Designing a minibinder for a Streptomyces Wbl protein

The target is a 4Fe-4S Wbl-type domain-containing protein from Streptomyces.

Target sequence: MSRRAPYPRLTGTEPCRADPELFFSTKEDDRKEAQLLCGPCPAREQCLAWALDNPSKTHYGVWAGTTRNDRNRLRREFRAAAKESA

Starting binder: HRMMLMEEASIKANKVIMQLATSEEEADLIDKGLKRLLKSSPKAMEEFLAMSDKDFMNGLIKLAQ

Predicted complex (target, then binder):
Amino acid sequence: MSRRAPYPRLTGTEPCRADPELFFSTKEDDRKEAQLLCGPCPAREQCLAWALDNPSKTHYGVWAGTTRNDRNRLRREFRAAAKESA
Amino acid sequence: HRMMLMEEASIKANKVIMQLATSEEEADLIDKGLKRLLKSSPKAMEEFLAMSDKDFMNGLIKLAQ
């Protein structure tokens, strides 16, 4: 049984805290902008790992530069890789 | 109608976790409160959704406790 990823170390100055509406927008241009804003975030990898382990808390919105579909795909890929290692 | 309210509440809960949560403990409380809210009446969900983001978050934390 894998351990869950820890909550990301955030400073409180992240763009998602400043403009959450951008990160929850359904407009493609807004979604692309939100994804780009996550690129330089120092917590991005921690945020992604936490989001993948916490689907109910992160089901909606752009997290760590990923869409919901991206995260669902990544979870399926990780499950498949784990089975192949048996 | 009920399914729409549940979706709106879930979206808003994810948003307040992103915007306002300062720790995993707060994120867990918000999520627990959401699960309790989703089992409540449509009227209760409408009342929560009418709140500000901050009041919505604090209401969920209180509901979780």
């Amino acid at each position: 049984m894998s351990r869950r990823a820890p909550y990301p170390r955030l400073t409180g100055t992240e763009p998602c805290r400043a403009d959450p509406e951008l990160f929850f927008s359904t407009k493609e241009d807004d979604r692309k902008e939100a994804q780009l804003l996550c690129g330089p975030c120092p917590a991005r990898e921690q945020c992604l790992a936490w989001a993948l382990d916490n689907p109910s808390k992160t089901h909606y919105g752009v997290w760590a530069g990923t869409t919901r579909n991206d995260r669902n795909r990544l979870r399926r890929e990780f499950r498949a890789a784990a089975k192949e290692s048996a | 109608h009920r399914m729409m309210l549940m979706e709106e509440a879930s979206i808003k809960a994810n948003k307040v976790i992103m915007q306002l949560a300062t720790s995993e403990e707060e994120a867990d409380l918000i999520d627990k409160g959401l699960k309790r809210l989703l089992k409540s009446s449509p009227k209760a969900m409408e009342e929560f959704l009418a709140m500000s983001d901050k009041d919505f978050m604090n209401g969920l934390i209180k509901l979780a406790q």

Nothing here rests on measurement: every structure and every effect on binding is a computed prediction.

1. Is binding impaired by Glu7Lys/Thr22Asp? No, it is predicted to be preserved. In the binder's first helix, Lys7 lies against target Tyr60 as the glutamate did. In the loop after that helix, Thr22 only grazes target Tyr7, whereas Asp22 forms a salt bridge with target Arg17. Binder Glu24, however, loses its hydrogen bond to target Trp50. With no net gain, the starting design remains the parent, the best design so far, on which each variant is built.

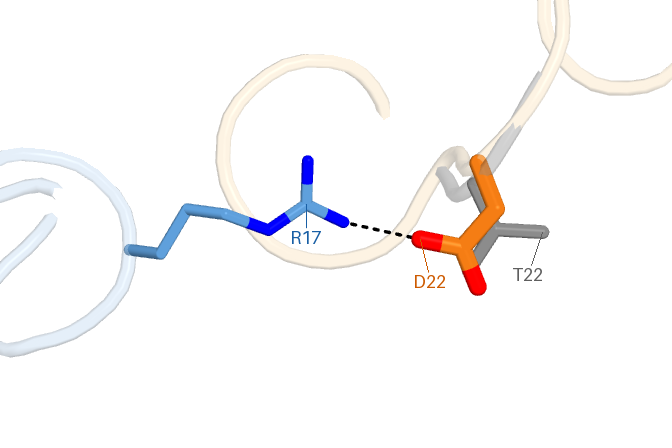
Thr22Asp beside target Arg17, with the old side chain gray, the new one orange and target residues blue. These views use one predicted model apiece and draw its polar contacts as dashes; a bond that most other predictions lack is treated as absent in the text.

2. Does Ala21Asp favour binding or disfavour it? The model disfavours it. Ala21, in the binder's first loop, makes backbone hydrogen bonds with target Tyr7 and Arg17. Aspartate trades these for a salt bridge to Arg17. Binder Gln19 and Glu24 also lose hydrogen bonds, and binder Ala27 comes away from target Trp50. The charge pair probably costs more in local fit than it repays.

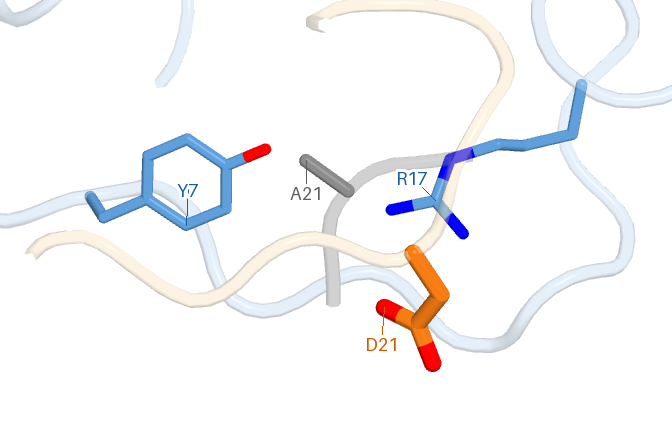
Ala21Asp with target Tyr7 and Arg17.

3. Say we engineer Met18Tyr/Glu24Ala into the binder: gain, loss, or no real change in binding? A predicted loss, with no reliable placement on the target. In the parent, Met18 on the first helix nestles among target Cys16, Phe23, Phe24 and Trp63, while Glu24 on the second touches target Tyr7 and hydrogen-bonds to Trp50. A rigid, polar-tipped ring may suit that greasy pocket poorly, and alanine cannot make the bond, but either swap could be responsible.

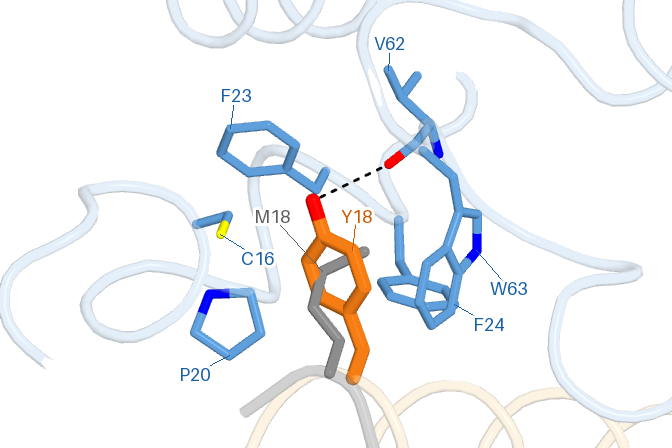
Met18Tyr among target Cys16, Pro20, Phe23, Phe24, Val62 and Trp63.

4. Would the Leu20Tyr variant hurt the binder's grip on the target? No, binding is expected to hold steady. At the end of the binder's first helix, leucine and tyrosine alike only brush target Arg17, so the ring seems to find little to use. Binder Glu24 again drops its bond to target Trp50, at no evident cost. The parent is unchanged.

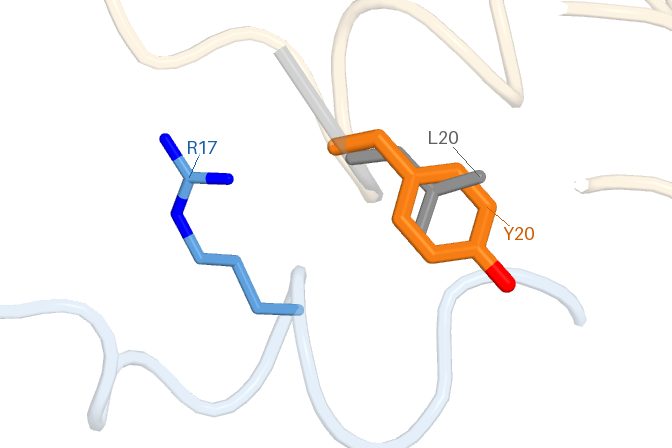
Leu20Tyr near target Arg17.

5. Is binding impaired by Glu7Lys alone? No, the prediction is about level with the parent, which stays. Both side chains rest on target Tyr60, suggesting that this contact depends on their carbon stems more than their charge. The bond from binder Glu24 to target Trp50 disappears once more, so it may be a fragile one.

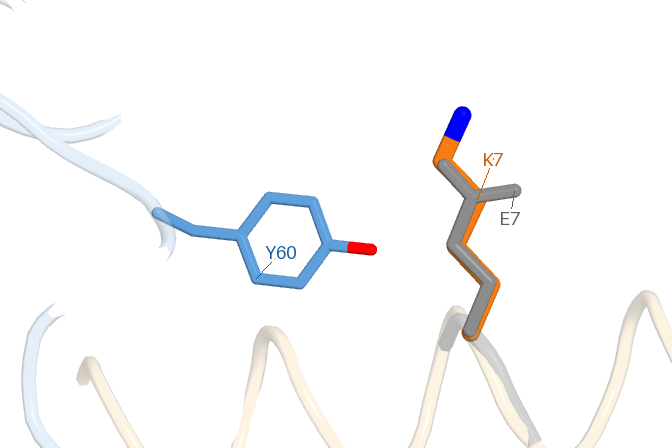
Glu7Lys against target Tyr60.

6. Does Glu24Gln favour binding or disfavour it? It favours it, by the prediction. Binder Gln24 gives up the glutamate's contact with target Tyr7, but it packs against target Trp50 and hydrogen-bonds to both Trp50 and Asn54. Further along the second helix, binder Asp31 gains a salt bridge with target Lys57. An amide can both donate and accept hydrogen bonds, and is easier to shield from water than a charge, which may explain the better fit. This variant becomes the parent.

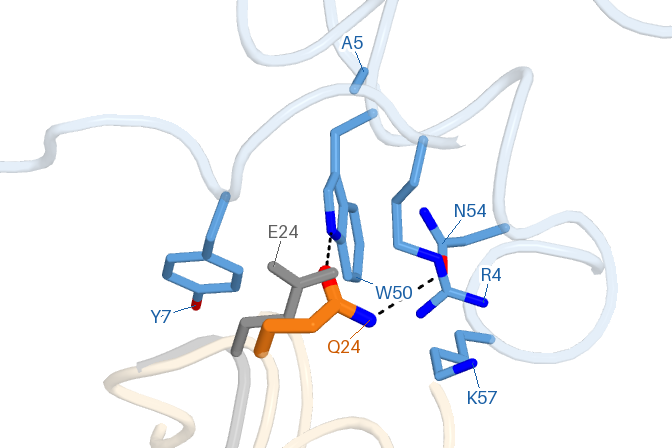
Glu24Gln with target Arg4, Ala5, Tyr7, Trp50, Asn54 and Lys57.

7. Say we introduce Glu7Lys/Pro42Ser: does binding gain, lose or stay put? A computed gain. Binder Lys7 keeps the contact with target Tyr60, and position 42, in the binder's third helix, has no lasting contact as proline or serine. The contacts therefore offer no explanation. Glu7Lys alone made little difference on the earlier parent, which hints at a role for Ser42, but that swap is not tested by itself. Both are carried forward.

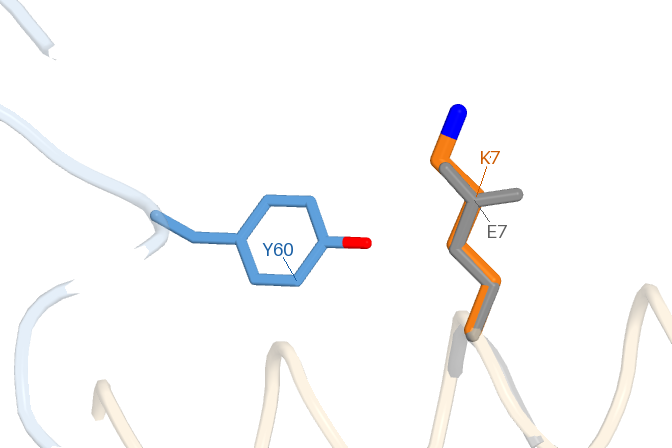
Glu7Lys and target Tyr60.

8. Would the Ser10Lys/Met18Arg variant loosen the binder's hold? Yes, it is predicted to weaken binding greatly. On the binder's first helix, Lys10 touches target Tyr60 as serine did. Arg18 still reaches target Cys16, Phe24 and Trp63 and adds a backbone hydrogen bond to Arg17, but it loses Phe23. Placing a charge in this hydrophobic pocket is a likely penalty, though Lys10 may contribute.

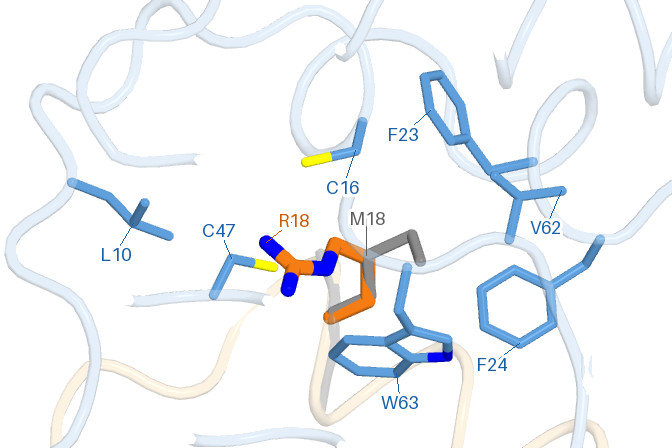
Met18Arg among target Leu10, Cys16, Phe23, Phe24, Cys47, Val62 and Trp63.

9. Is binding impaired by Leu20Trp/Gln24Phe? Yes, severely so in the model. Binder Trp20, like leucine, scarcely meets target Arg17. The binder's new Phe24 spreads across target Arg4, Ala5, Pro6, Tyr7 and Trp50, but cannot make glutamine's hydrogen bonds to Trp50 and Asn54. Since position 20 tolerated tyrosine, suspicion leans toward the lost bonds, without clearing tryptophan. Touching more residues need not mean a better design.

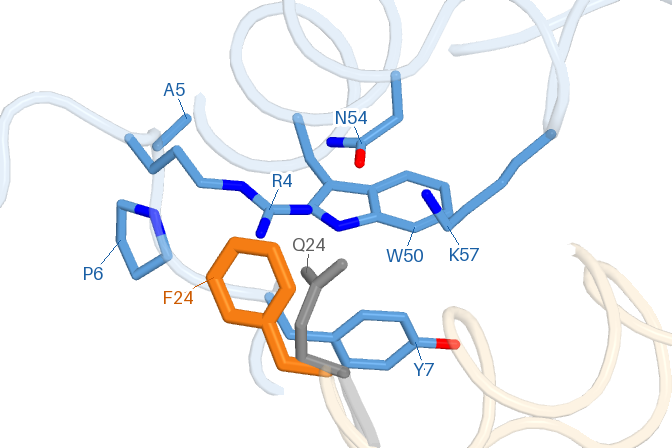
Gln24Phe with target Arg4, Ala5, Pro6, Tyr7, Trp50, Asn54 and Lys57.

10. Does Lys15Trp/Ala21Glu favour binding or disfavour it? It is strongly disfavoured, and the prediction settles on no dependable arrangement of the two proteins. In the parent, Lys15 on the first helix lies across target Pro20, Glu21 and Phe24 and forms a salt bridge with that glutamate. Tryptophan cannot supply the charge. The other swap puts an acid in the binder's loop where aspartate already fared poorly, so both may do harm.

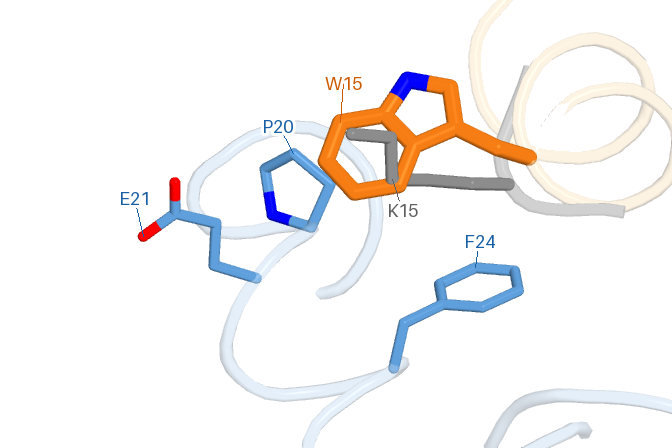
Lys15Trp with target Pro20, Glu21 and Phe24.

11. Say we build Asn14Trp/Gln24Phe into the binder: gain, loss, or little change? A large predicted loss, again without a trustworthy model of the complex. The parent's Asn14, midway along the first helix, fits against target Phe24, Lys57, Thr58 and Tyr60, and hydrogen-bonds to the target backbone at Ser56, Lys57, His59 and Tyr60. Tryptophan is probably too bulky and could hardly reproduce that network. Gln24Phe removes a second amide, so the blame cannot be divided.

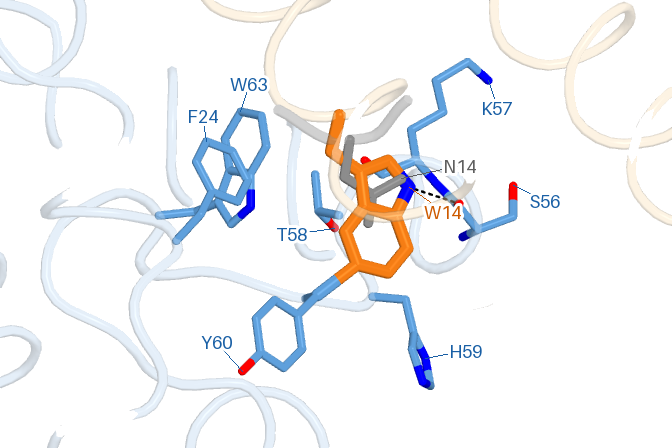
Asn14Trp with target Phe24, Ser56, Lys57, Thr58, His59, Tyr60 and Trp63.

12. Would the Thr22Gly variant hurt the binder's grip? Yes, predicted binding falls sharply. Threonine and glycine both make only glancing contact with target Tyr7, so the contacts do not account for it. Glycine may make the binder's loop too flexible next to Ala21 and its backbone bonds, which would fit with aspartate having been tolerated here.

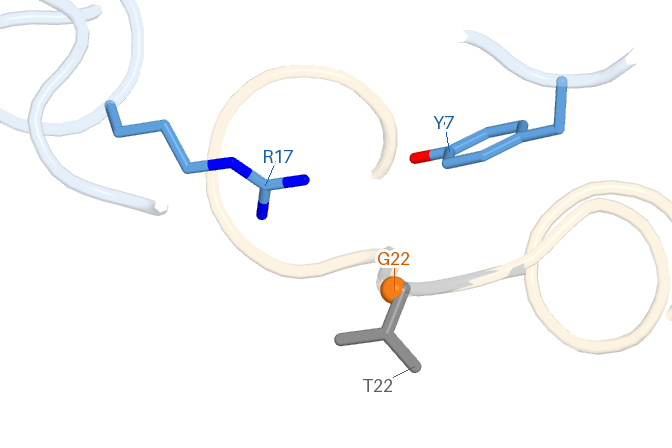
Thr22Gly near target Tyr7 and Arg17.

13. Is binding impaired by Gln19Ala? Not at all; it is predicted to be enhanced. Near the end of the binder's first helix, alanine keeps both the backbone hydrogen bond to target Arg17 and the packing on target Pro20. The long side chain thus appears dispensable, and alanine's preference for helices may help hold the backbone in place. This variant is the new parent.

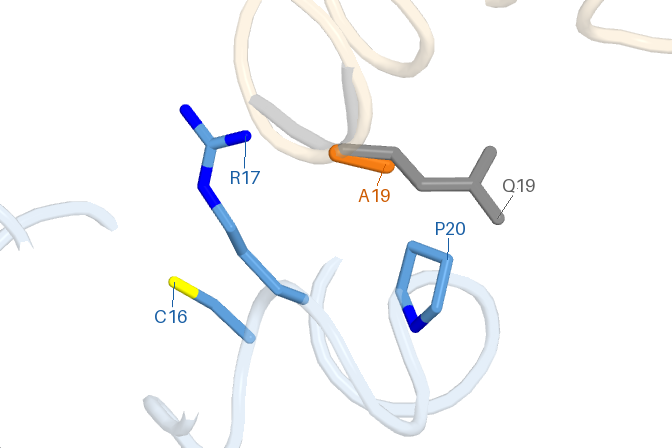
Gln19Ala with target Cys16, Arg17 and Pro20.

14. Does Asn14Phe/Leu20Met favour binding or disfavour it? The prediction disfavours it heavily. Binder Phe14 packs against target Phe24, Ser56, Lys57, His59 and Tyr60, but all of asparagine's hydrogen bonds to the target backbone vanish, and binder Ser10 leaves Tyr60. Binder Met20 stays as marginal to target Arg17 as leucine was. The likelier cause is the ring covering backbone groups that need a polar partner, although the swaps are not separated.

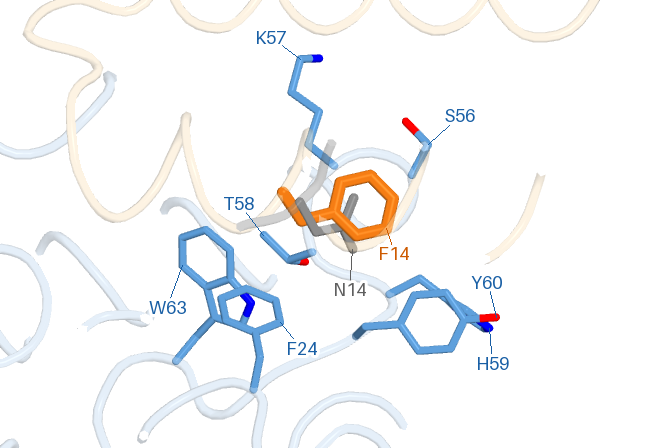
Asn14Phe with target Phe24, Ser56, Lys57, Thr58, His59, Tyr60 and Trp63.

15. Say we make Lys15Val/Ser23Leu: is binding better, worse or much the same? Much worse, as modelled. Binder Val15 retains target Pro20 and Phe24 but loses the salt bridge to target Glu21. In the binder's loop, Leu23 only skims target Tyr7, as serine did. A potentially repulsive approach between binder Asp53 and target Glu21 also disappears, without rescuing the variant. The missing bridge and a disturbed loop are both plausible causes.

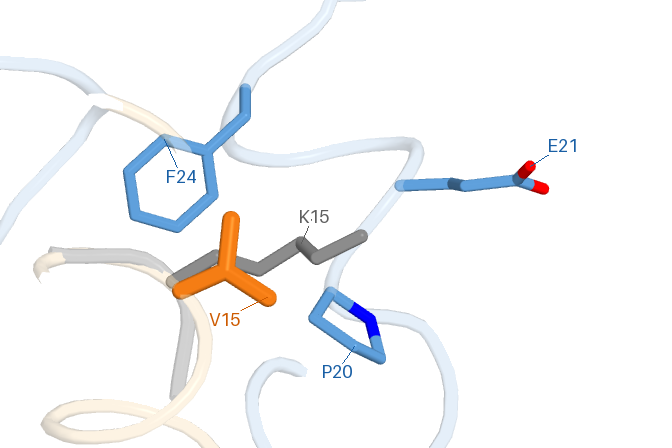
Lys15Val with target Pro20, Glu21 and Phe24.

16. Would the Lys15Glu variant weaken the binder's hold? Yes, it is expected to. Binder Glu15 still lies on target Pro20 and Phe24, but now presents a negative charge to target Glu21. Binder Asp53 is again no longer close to that residue. This lone swap supports a preference for positive charge here. Its penalty is smaller than that of either double swap involving Lys15, so their other changes may have mattered too.

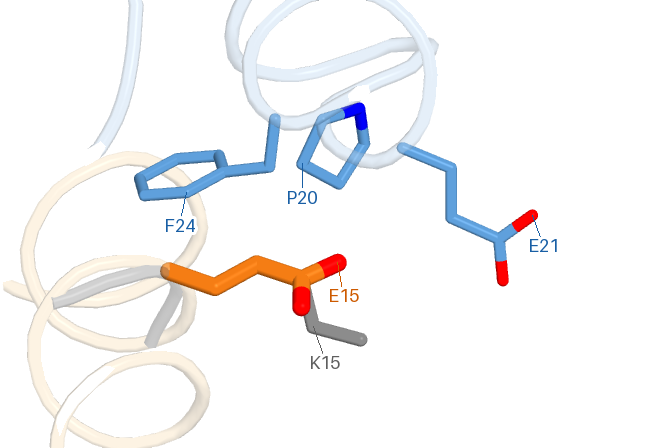
Lys15Glu with target Pro20, Glu21 and Phe24.

17. Is binding impaired by Glu25Arg/Lys54Arg? No, the prediction improves. Neither position, in the binder's second and fourth helices respectively, touches the target consistently before or after the swaps. An effect on the binder's own fold or overall charge is possible, but the contacts give no answer and neither arginine can be credited alone. Both are kept.

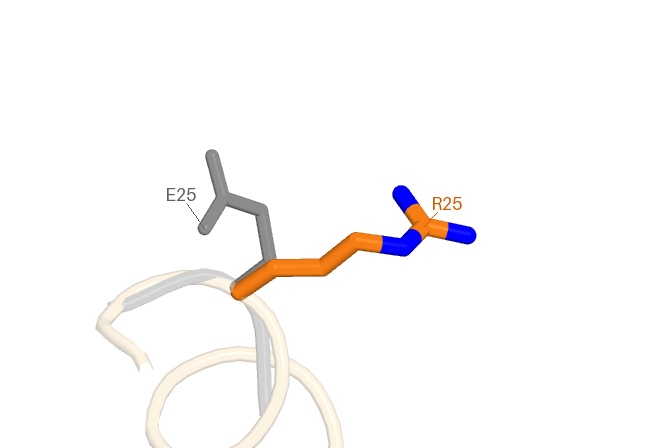
Glu25Arg, with no target residue close enough to be drawn.

That last variant is the best overall, with a confidently modelled interface and predicted binding far better than the starting design's. It carries Glu7Lys/Gln19Ala/Glu24Gln/Glu25Arg/Pro42Ser/Lys54Arg.

Final binder: HRMMLMKEASIKANKVIMALATSQREADLIDKGLKRLLKSSSKAMEEFLAMSDRDFMNGLIKLAQ

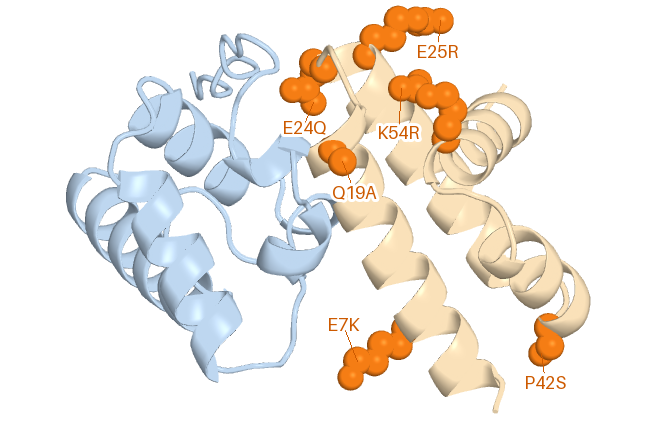
The final complex, with the target pale blue, the binder pale orange and side chains that differ from the start as orange spheres.

What does this target want from a binder? On the first helix, the predictions favour a compact amide at 14 to hydrogen-bond with the target backbone at Ser56, Lys57, His59 and Tyr60. They favour a flexible hydrophobic side chain at 18 for the pocket of target Cys16, Phe23, Phe24 and Trp63, and a positive charge at 15 facing target Glu21. Binder residues 7, 10 and 11 rest on target Tyr60, with either charge tolerated at 7. Alanine suits 19 and 21, where the binder's backbone makes the hydrogen bonds.

On the second helix, the predictions favour glutamine at 24 for target Trp50 and Asn54. Binder Ala27 packs on target Trp50 and Lys57, and binder Asp28 and Asp31 pair with Lys57, though these positions are never varied.

The predictions argue against acids at binder positions 15 and 21 and glycine at 22. Less certainly, because the swaps come in pairs, they also argue against aromatic rings at 14 and 24 and tyrosine or arginine at 18. In these models, an added salt bridge or broader packing does not make up for losing well-placed hydrogen bonds.